The target is uL10, a large ribosomal subunit protein from Lentisphaerota. Its binding site combines leucine-rich helices with nearby strands and loops carrying acidic side chains.

Target sequence: MRNEKHFLVKQISDMIGNADYVYFISFAGLTVKDFSELRNQLAAQNAVCHVLKNTLIKKAGEALKIEGLETIDFTQGTALVAGKGDCSAAAKVLAEFGKKNDKVAAKGGYMDGAVLSPAEVGSLAELPSKPVLQAMLLGVLQAPSRNLVTVLNAKAASILNVLNAYKEKVEKQ

Starting minibinder, 71 residues long: DDDDEEEFSDEQLEKALEALEKVHARFEEALDKMEEREKGSEKAKKIKKARAKFRIFHRVFKRMIKEMMNQ

The predicted pose of the binder on its target:
């Protein structure tokens, strides 16, 4: 491998390894103006967007020994979004931009040592902001915080019951 | 007054992590059972979406608890 490719792979590996979260997005057919606007919105969330060759991203993933990277569709143009801090905020930027322009969509991501599916990146966009989530966590820990299993299990049961209630409602009609 | 601010001990935060893992395991088990029963149906897609939401919730809350432990 040429020294230039080794250097680029190392740079990408460092980007992925030093980030709190990484998103891989499609952008084929996006105008330069729209791409610049996307970069600006991501920069406001402390996320940097890089257009990179798919083969170099794959080689960086191999160097980092990322399992499951093959589940990501590294065909056509791929941009790597790497950031620090609020992963939900950056995911929201991608989701909102994609509503206005279908050329932008998440292919997947990488966070906390594991690959994210496109659906999981979409779910990150649906989370409240980090300050809101921090307030929720503090509230759970304070009142009635000593009963965390019960409170968290109630939220889990509520989401499962929503699925069951939806099923039952449709069946009655 | 100062009564409105509490410092959470590492023991409390460790118990929170344990509770989170138990709830996550219950979620995965329940969703596994539902997915097996609904394999190939439209409801399988809804179950897959719910699993993605719970996995992301688990990861984000876990990260936040660990950040509090490192303060």
């Amino acid at each position: 491998m040429r020294n230039e490719k080794h250097f680029l792979v190392k740079q990408i590996s460092d980007m992925i390894g030093n980030a709190d979260y990484v998103y891989f997005i499609s952008f084929a057919g996006l105008t330069v103006k729209d791409f610049s606007e996307l970069r600006n919105q991501l920069a406001a969330q402390n996320a940097v967007c890089h257009v990179l060759k798919n083969t170099l991203i794959k080689k960086a993933g191999e160097a980092l020994k990322i399992e499951g990277l093959e589940t990501i569709d590294f065909t056509q143009g791929t941009a790597l979004v790497a950031g620090k801090g609020d992963c939900s905020a950056a995911a929201k930027v991608l989701a909102e931009f994609g509503k206005k322009n279908d050329k932008v969509a998440a292919k997947g991501g990488y966070m906390d040592g594991a690959v994210l599916s496109p659906a999981e990146v979409g779910s990150l966009a649906e989370l409240p902001s980090k300050p809101v989530l921090q307030a929720m966590l503090l509230g759970v820990l304070q009142a009635p915080s000593r009963n965390l299993v019960t409170v968290l299990n109630a939220k889990a049961a509520s989401i499962l019951n929503v699925l069951n209630a939806y099923k039952e409602k449709v069946e009655k009609q | 007054d100062d009564d409105d601010e509490e410092e959470f001990s590492d023991e409390q935060l460790e118990k929170a992590l344990e509770a989170l893992e138990k709830v996550h395991a219950r979620f995965e088990e329940a969703l596994d059972k539902m997915e097996e029963r609904e394999k190939g149906s439209e409801k399988a897609k809804k179950i897959k979406k719910a699993r993605a939401k719970f996995r992301i919730f688990h990861r984000v809350f876990k990260r936040m608890i660990k950040e509090m432990m490192n303060q």

All structures and binding effects here are computed, not measured. Each round makes swaps in the template, the best binder so far.

## Round 1: p.Ile56Val

Binder Ile56 rests against target Glu120, Ser123, Leu124 and Leu127. With valine, the predicted grip tightens, and the variant becomes the template. Valine keeps those neighbors, while binder Lys53 and Phe57 gain contact with target Leu160. The smaller side chain may let the helix settle better.

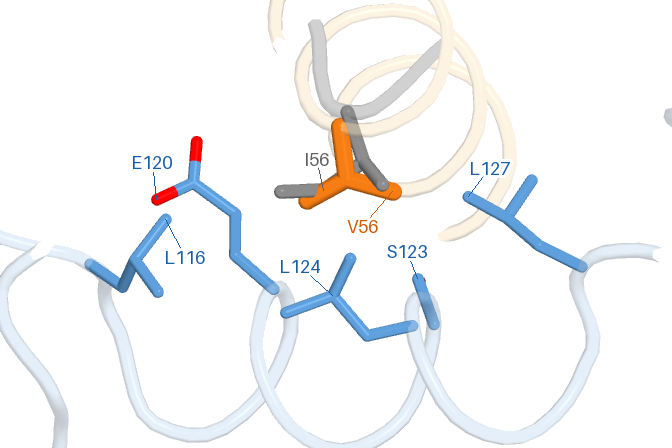
The p.Ile56Val swap, old side chain gray and new orange, with target residues including Glu120 and Leu127 in blue. Dashes in these pictures mark polar contacts in a single prediction; only those that persist from model to model count as bonds in the text.

## Round 2: p.Phe57His + p.Phe61Ile + p.Met64Leu

The original residues cover a largely hydrophobic target patch including Leu133, Met136 and Leu137. The computed binding verdict is strongly unfavorable. No reliable pose emerges, so loss of aromatic packing is only a plausible explanation.

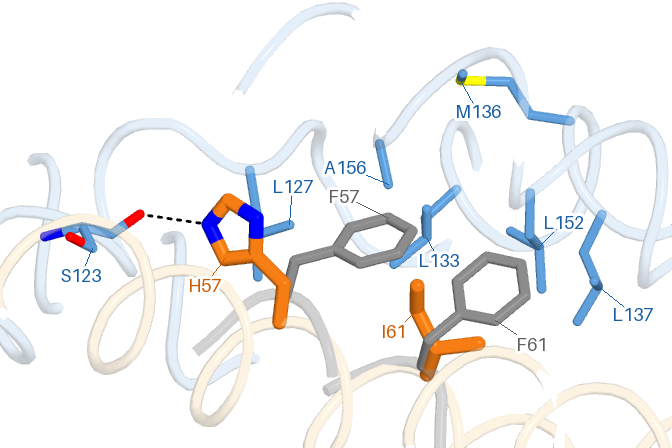
The p.Phe57His + p.Phe61Ile swaps beside target Met136, Leu137 and Leu152.

## Round 3: p.Ala52Leu + p.Arg55Phe + p.Arg63Gln + p.Met64Ile

Binder Ala52 and Arg55 lie by target Glu120, Arg63 pairs with target Asp112, and Met64 meets target Leu137. Together, the swaps severely compromise predicted affinity. The binder cannot be placed confidently, and no single swap can take the blame.

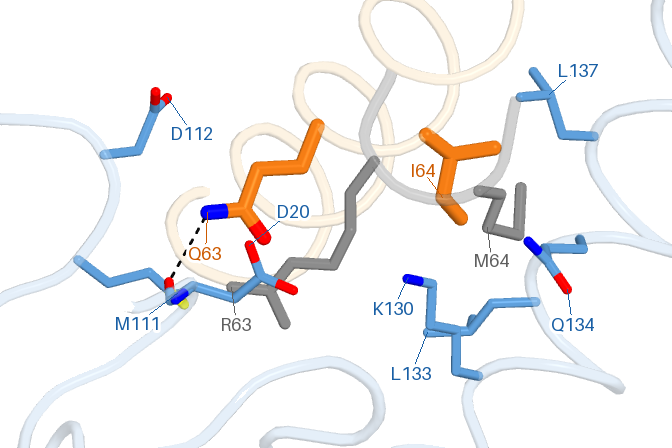
The p.Arg63Gln + p.Met64Ile swaps near target Asp20, Asp112 and Leu137.

## Round 4: p.Glu5Leu + p.Lys15Ala + p.Ala16Val + p.Met68Leu

Binder Glu5 and Lys15 lack steady contacts, Ala16 grazes target Leu141 and Leu148, and Met68 covers target Leu137 and Leu141. This variant is expected to bind more tightly and becomes the template. Leu5 reaches target Gln134, Leu137 and Leu138, and Val16 meets target Val140 and Leu141. That added hydrophobic coverage may outweigh the thinner contact at Leu68.

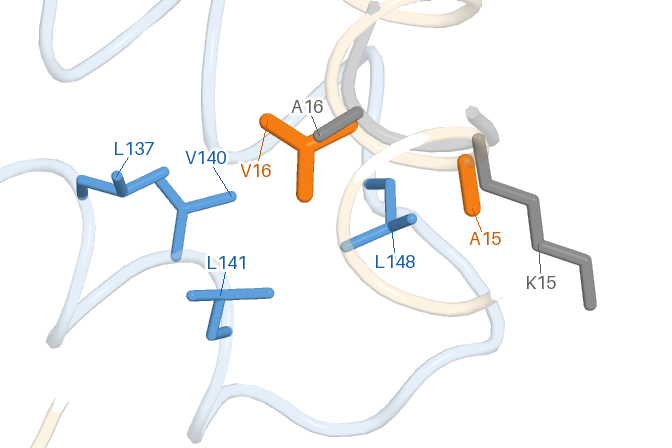
The p.Lys15Ala + p.Ala16Val swaps beside target Val140, Leu141 and Leu148.

## Round 5: p.Phe8Tyr + p.Arg59Trp + p.Arg63Pro

Binder Phe8 touches target Leu138 and Leu141, while both arginines hydrogen-bond to the target backbone. The modelled grip loosens sharply. There is no dependable pose, but proline could disrupt the third helix, and the arginines' bonds are probably lost.

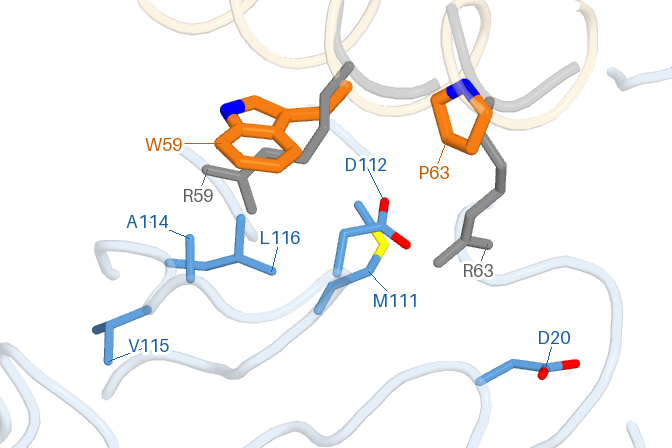
The p.Arg59Trp + p.Arg63Pro swaps, laid onto the earlier pose, near target Asp20, Met111 and Asp112.

## Round 6: p.Arg63Ser

Binder Arg63 forms a salt bridge with target Asp112 and a hydrogen bond to the backbone of target Asp20. The predicted verdict on serine is unfavorable. It only brushes Asp112, apparently too short to replace those links, and it lacks the complementary charge.

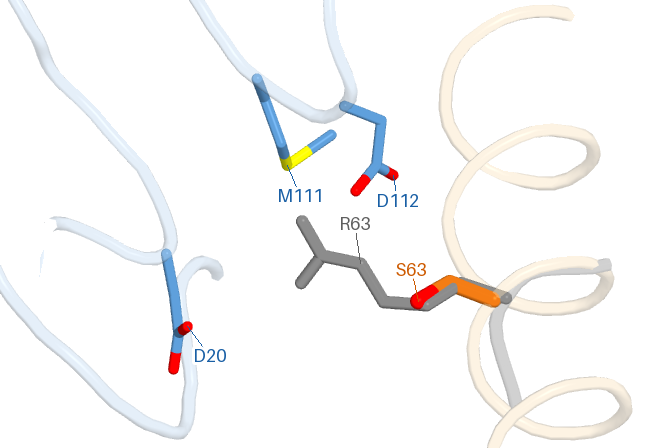
The p.Arg63Ser swap beside target Asp20, Met111 and Asp112.

## Round 7: p.Lys43Met

Lys43, in the binder's third helix, has no steady partner. Methionine compromises the computed affinity. It reaches target Ala165 and Tyr166, but contacts shift elsewhere, and binder Lys53 loses its hydrogen bond to target Leu160. The gains may not cover the losses in this setting.

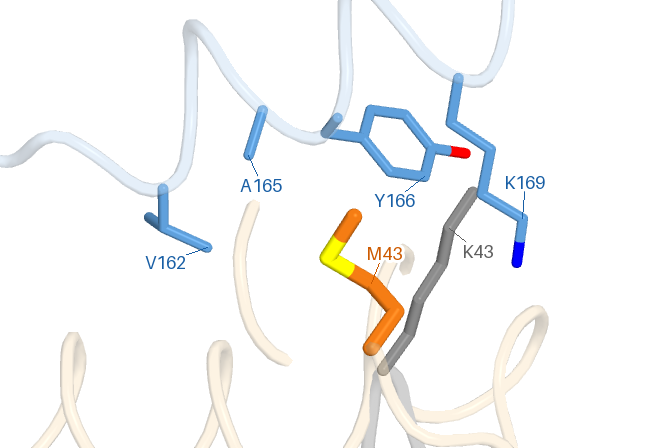
The p.Lys43Met swap near target Ala165 and Tyr166.

## Round 8: p.Leu20Met + p.Lys46Glu + p.Arg63Ser

Binder Leu20 sits on target Leu152, Lys46 skims target Leu163, and Arg63 holds target Asp20 and Asp112. This variant is expected to bind far less tightly than the template. No trustworthy pose results. The drop exceeds that of p.Arg63Ser alone, suggesting a further cost from one or both companions.

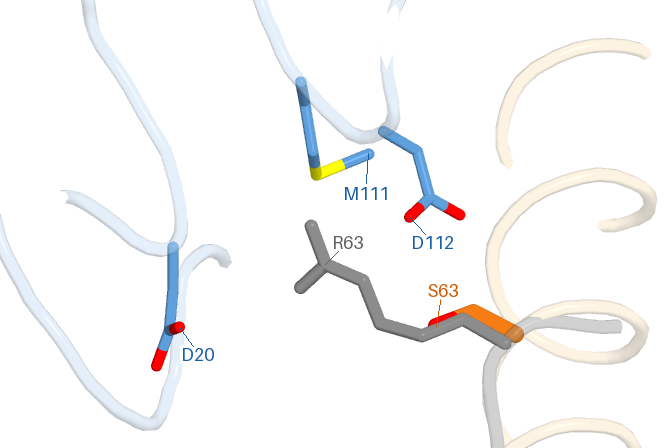
The p.Arg63Ser swap with target Asp20, Met111 and Asp112.

## Round 9: p.Ala19Gly + p.Lys22Glu + p.Phe27Tyr + p.Phe54Tyr

Binder Ala19 and Lys22 touch target Val149, Phe27 meets target Ala156 and Tyr166, and Phe54 meets target Leu160 and Val162. The predicted grip loosens. Tyr27 adds hydrogen bonds to target Asn153 and Ala157, but Gly19 makes little contact and may destabilize its helix.

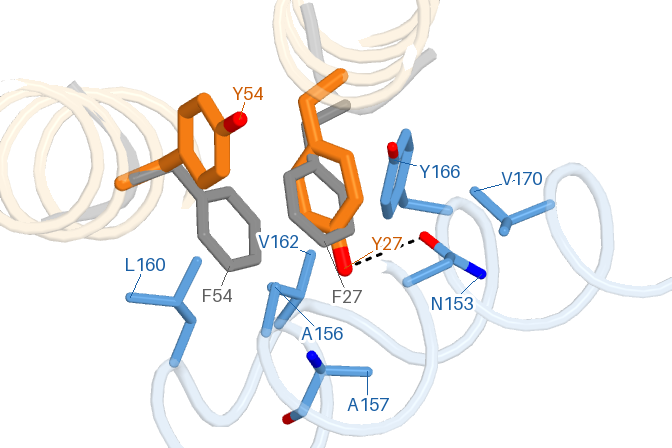
The p.Phe27Tyr + p.Phe54Tyr swaps among target Asn153, Ala157 and Leu160.

## Round 10: p.Asp2Leu + p.Phe8Tyr + p.Lys66Arg

Binder Asp2 hydrogen-bonds to target Gln134, Phe8 lies on target Leu138 and Leu141, and Lys66 has no lasting contact. The computed verdict is favorable, and all three swaps join the template. Leu2 spreads over target Pro131, Gln134 and Ala135, while contacts at the other two positions are unchanged. The extra packing may help, though it is not tested separately.

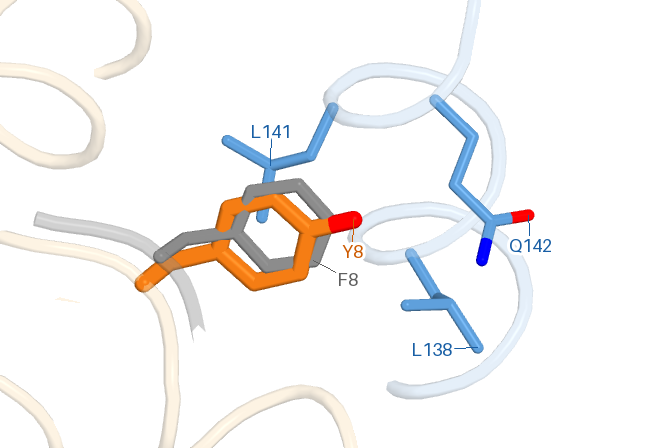
The p.Phe8Tyr swap beside target Leu138, Leu141 and Gln142.

## Round 11: p.Val16Gly + p.Lys53Phe + p.Phe61Ile

Binder Val16 and Phe61 engage the target's hydrophobic face around Leu137, and Lys53 forms a salt bridge with target Glu126. Predicted affinity is badly compromised. The pose shifts, Phe53 meets target Ser123 and Leu127, and both smaller residues shed contacts. Losing charge pairing and packing together probably explains the drop.

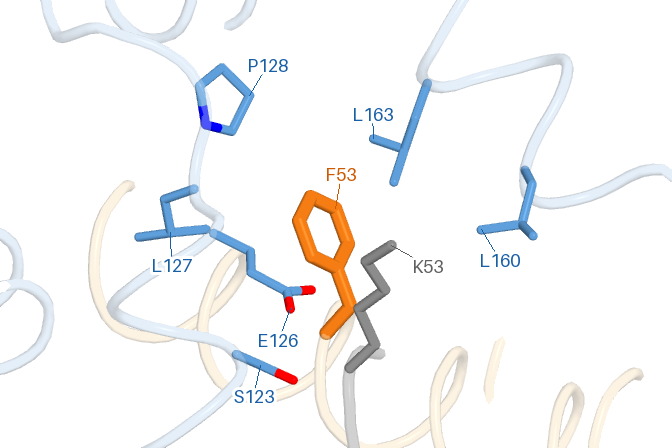
The p.Lys53Phe swap near target Ser123, Glu126 and Leu127.

## Round 12: p.Leu5Val + p.Leu13Val + p.Arg26His

Binder Leu5, Leu13 and Arg26 contact target Leu138, Leu141 and Val149, respectively. This variant is expected to bind less tightly. Neither valine packs firmly, His26 makes only glancing contacts, and binder Leu2 loses its hold. Leucine's extra reach seems useful here.

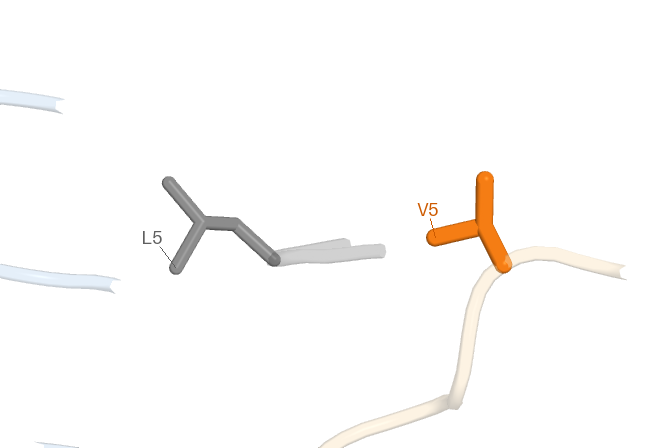
The p.Leu5Val swap, with the old binder laid onto the new pose and no target residue close enough to draw.

## Round 13: p.Lys43Met + p.Lys48Ala + p.Phe54Ala

Neither lysine has a steady partner, while binder Phe54 touches target Leu160 and Val162. The modelled grip tightens, making this the template. Met43 meets target Tyr166, Ala54 retains target Leu160, and binder Phe27 gains target Leu160 and Leu163. Since p.Lys43Met alone hurt an earlier template, context seems to matter: removing a bulky ring may let its neighbors repack.

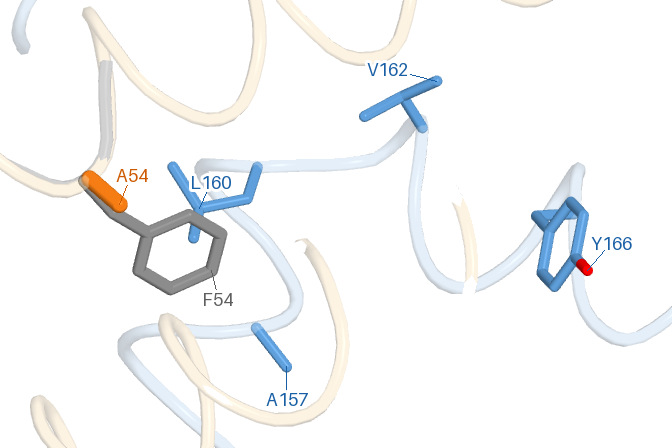
The p.Phe54Ala swap beside target Leu160, Val162 and Tyr166.

## Round 14: p.Leu20Met + p.Ala30Lys + p.His58Phe

Of these binder residues, only Leu20 has a steady contact, with target Leu152. The predicted verdict is unfavorable. Met20 keeps that contact and Phe58 reaches target Ala156, but binder Arg59 loses hydrogen bonds to target Met111 and Ala114, a possible source of the cost.

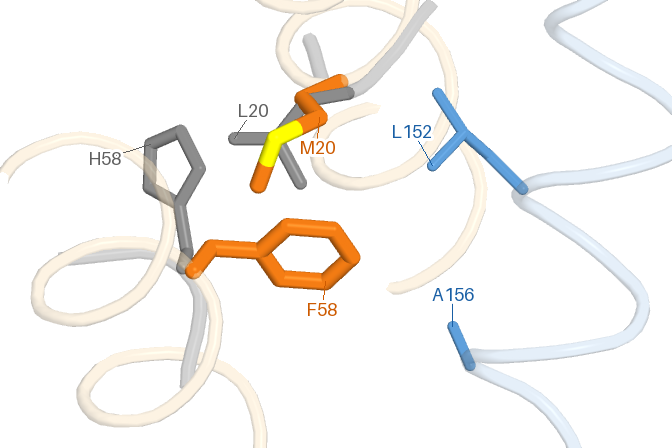
The p.Leu20Met + p.His58Phe swaps near target Leu152 and Ala156.

## Round 15: p.Arg59Leu

Binder Arg59 hydrogen-bonds to the target backbone at Met111, Ala114 and Val115. With leucine, computed affinity is roughly conserved, and the template stays. Leu59 touches target Ala114, while new hydrogen bonds from binder Arg37 and Arg55 may compensate for those lost.

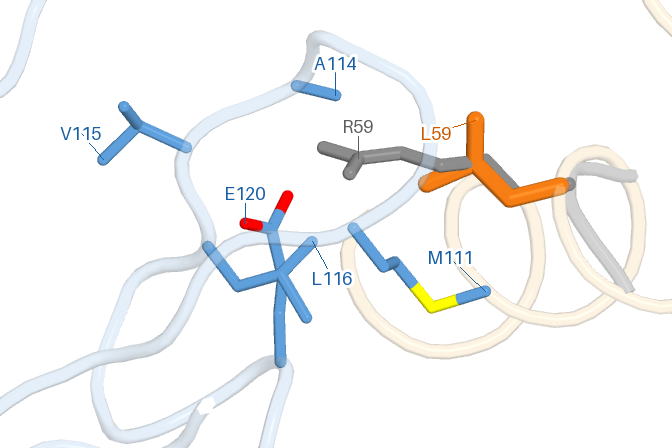
The p.Arg59Leu swap beside target Met111, Ala114 and Val115.

## The resulting binder

The best design comes from round 13 and also carries the swaps of rounds 1, 4 and 10. It is predicted to bind far better than the start.

Final sequence: DLDDLEEYSDEQLEAVLEALEKVHARFEEALDKMEEREKGSEMAKKIAKARAKARVFHRVFKRMIRELMNQ

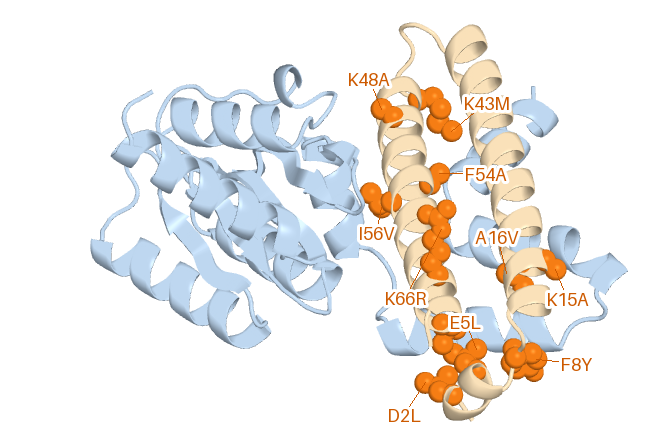
The final complex, target pale blue and binder pale orange, with side chains changed from the start as orange spheres.

The predictions favor broad hydrophobic coverage of the target helices. Binder Leu2, Leu5, Tyr8, Leu13 and Val16 cover the target from Pro131 to Leu141, joined by Phe57, Phe61 and Met64, while Leu20, Val23 and Phe27 follow the target from Val149 to Leu163. Bigger is not always better: valine suits binder position 56, and alanine fits at 54 within its combination.

Around that core, the models favor complementary charges, with binder Arg63 facing target Asp112 and binder Lys53 facing target Glu126. Position 59 tolerates arginine or leucine. The predictions argue against shortening Arg63 and, less directly because the swaps came in groups, against trimming Leu5 and Leu13, removing the phenylalanines at 57 and 61, or putting glycine or proline into the contact helices.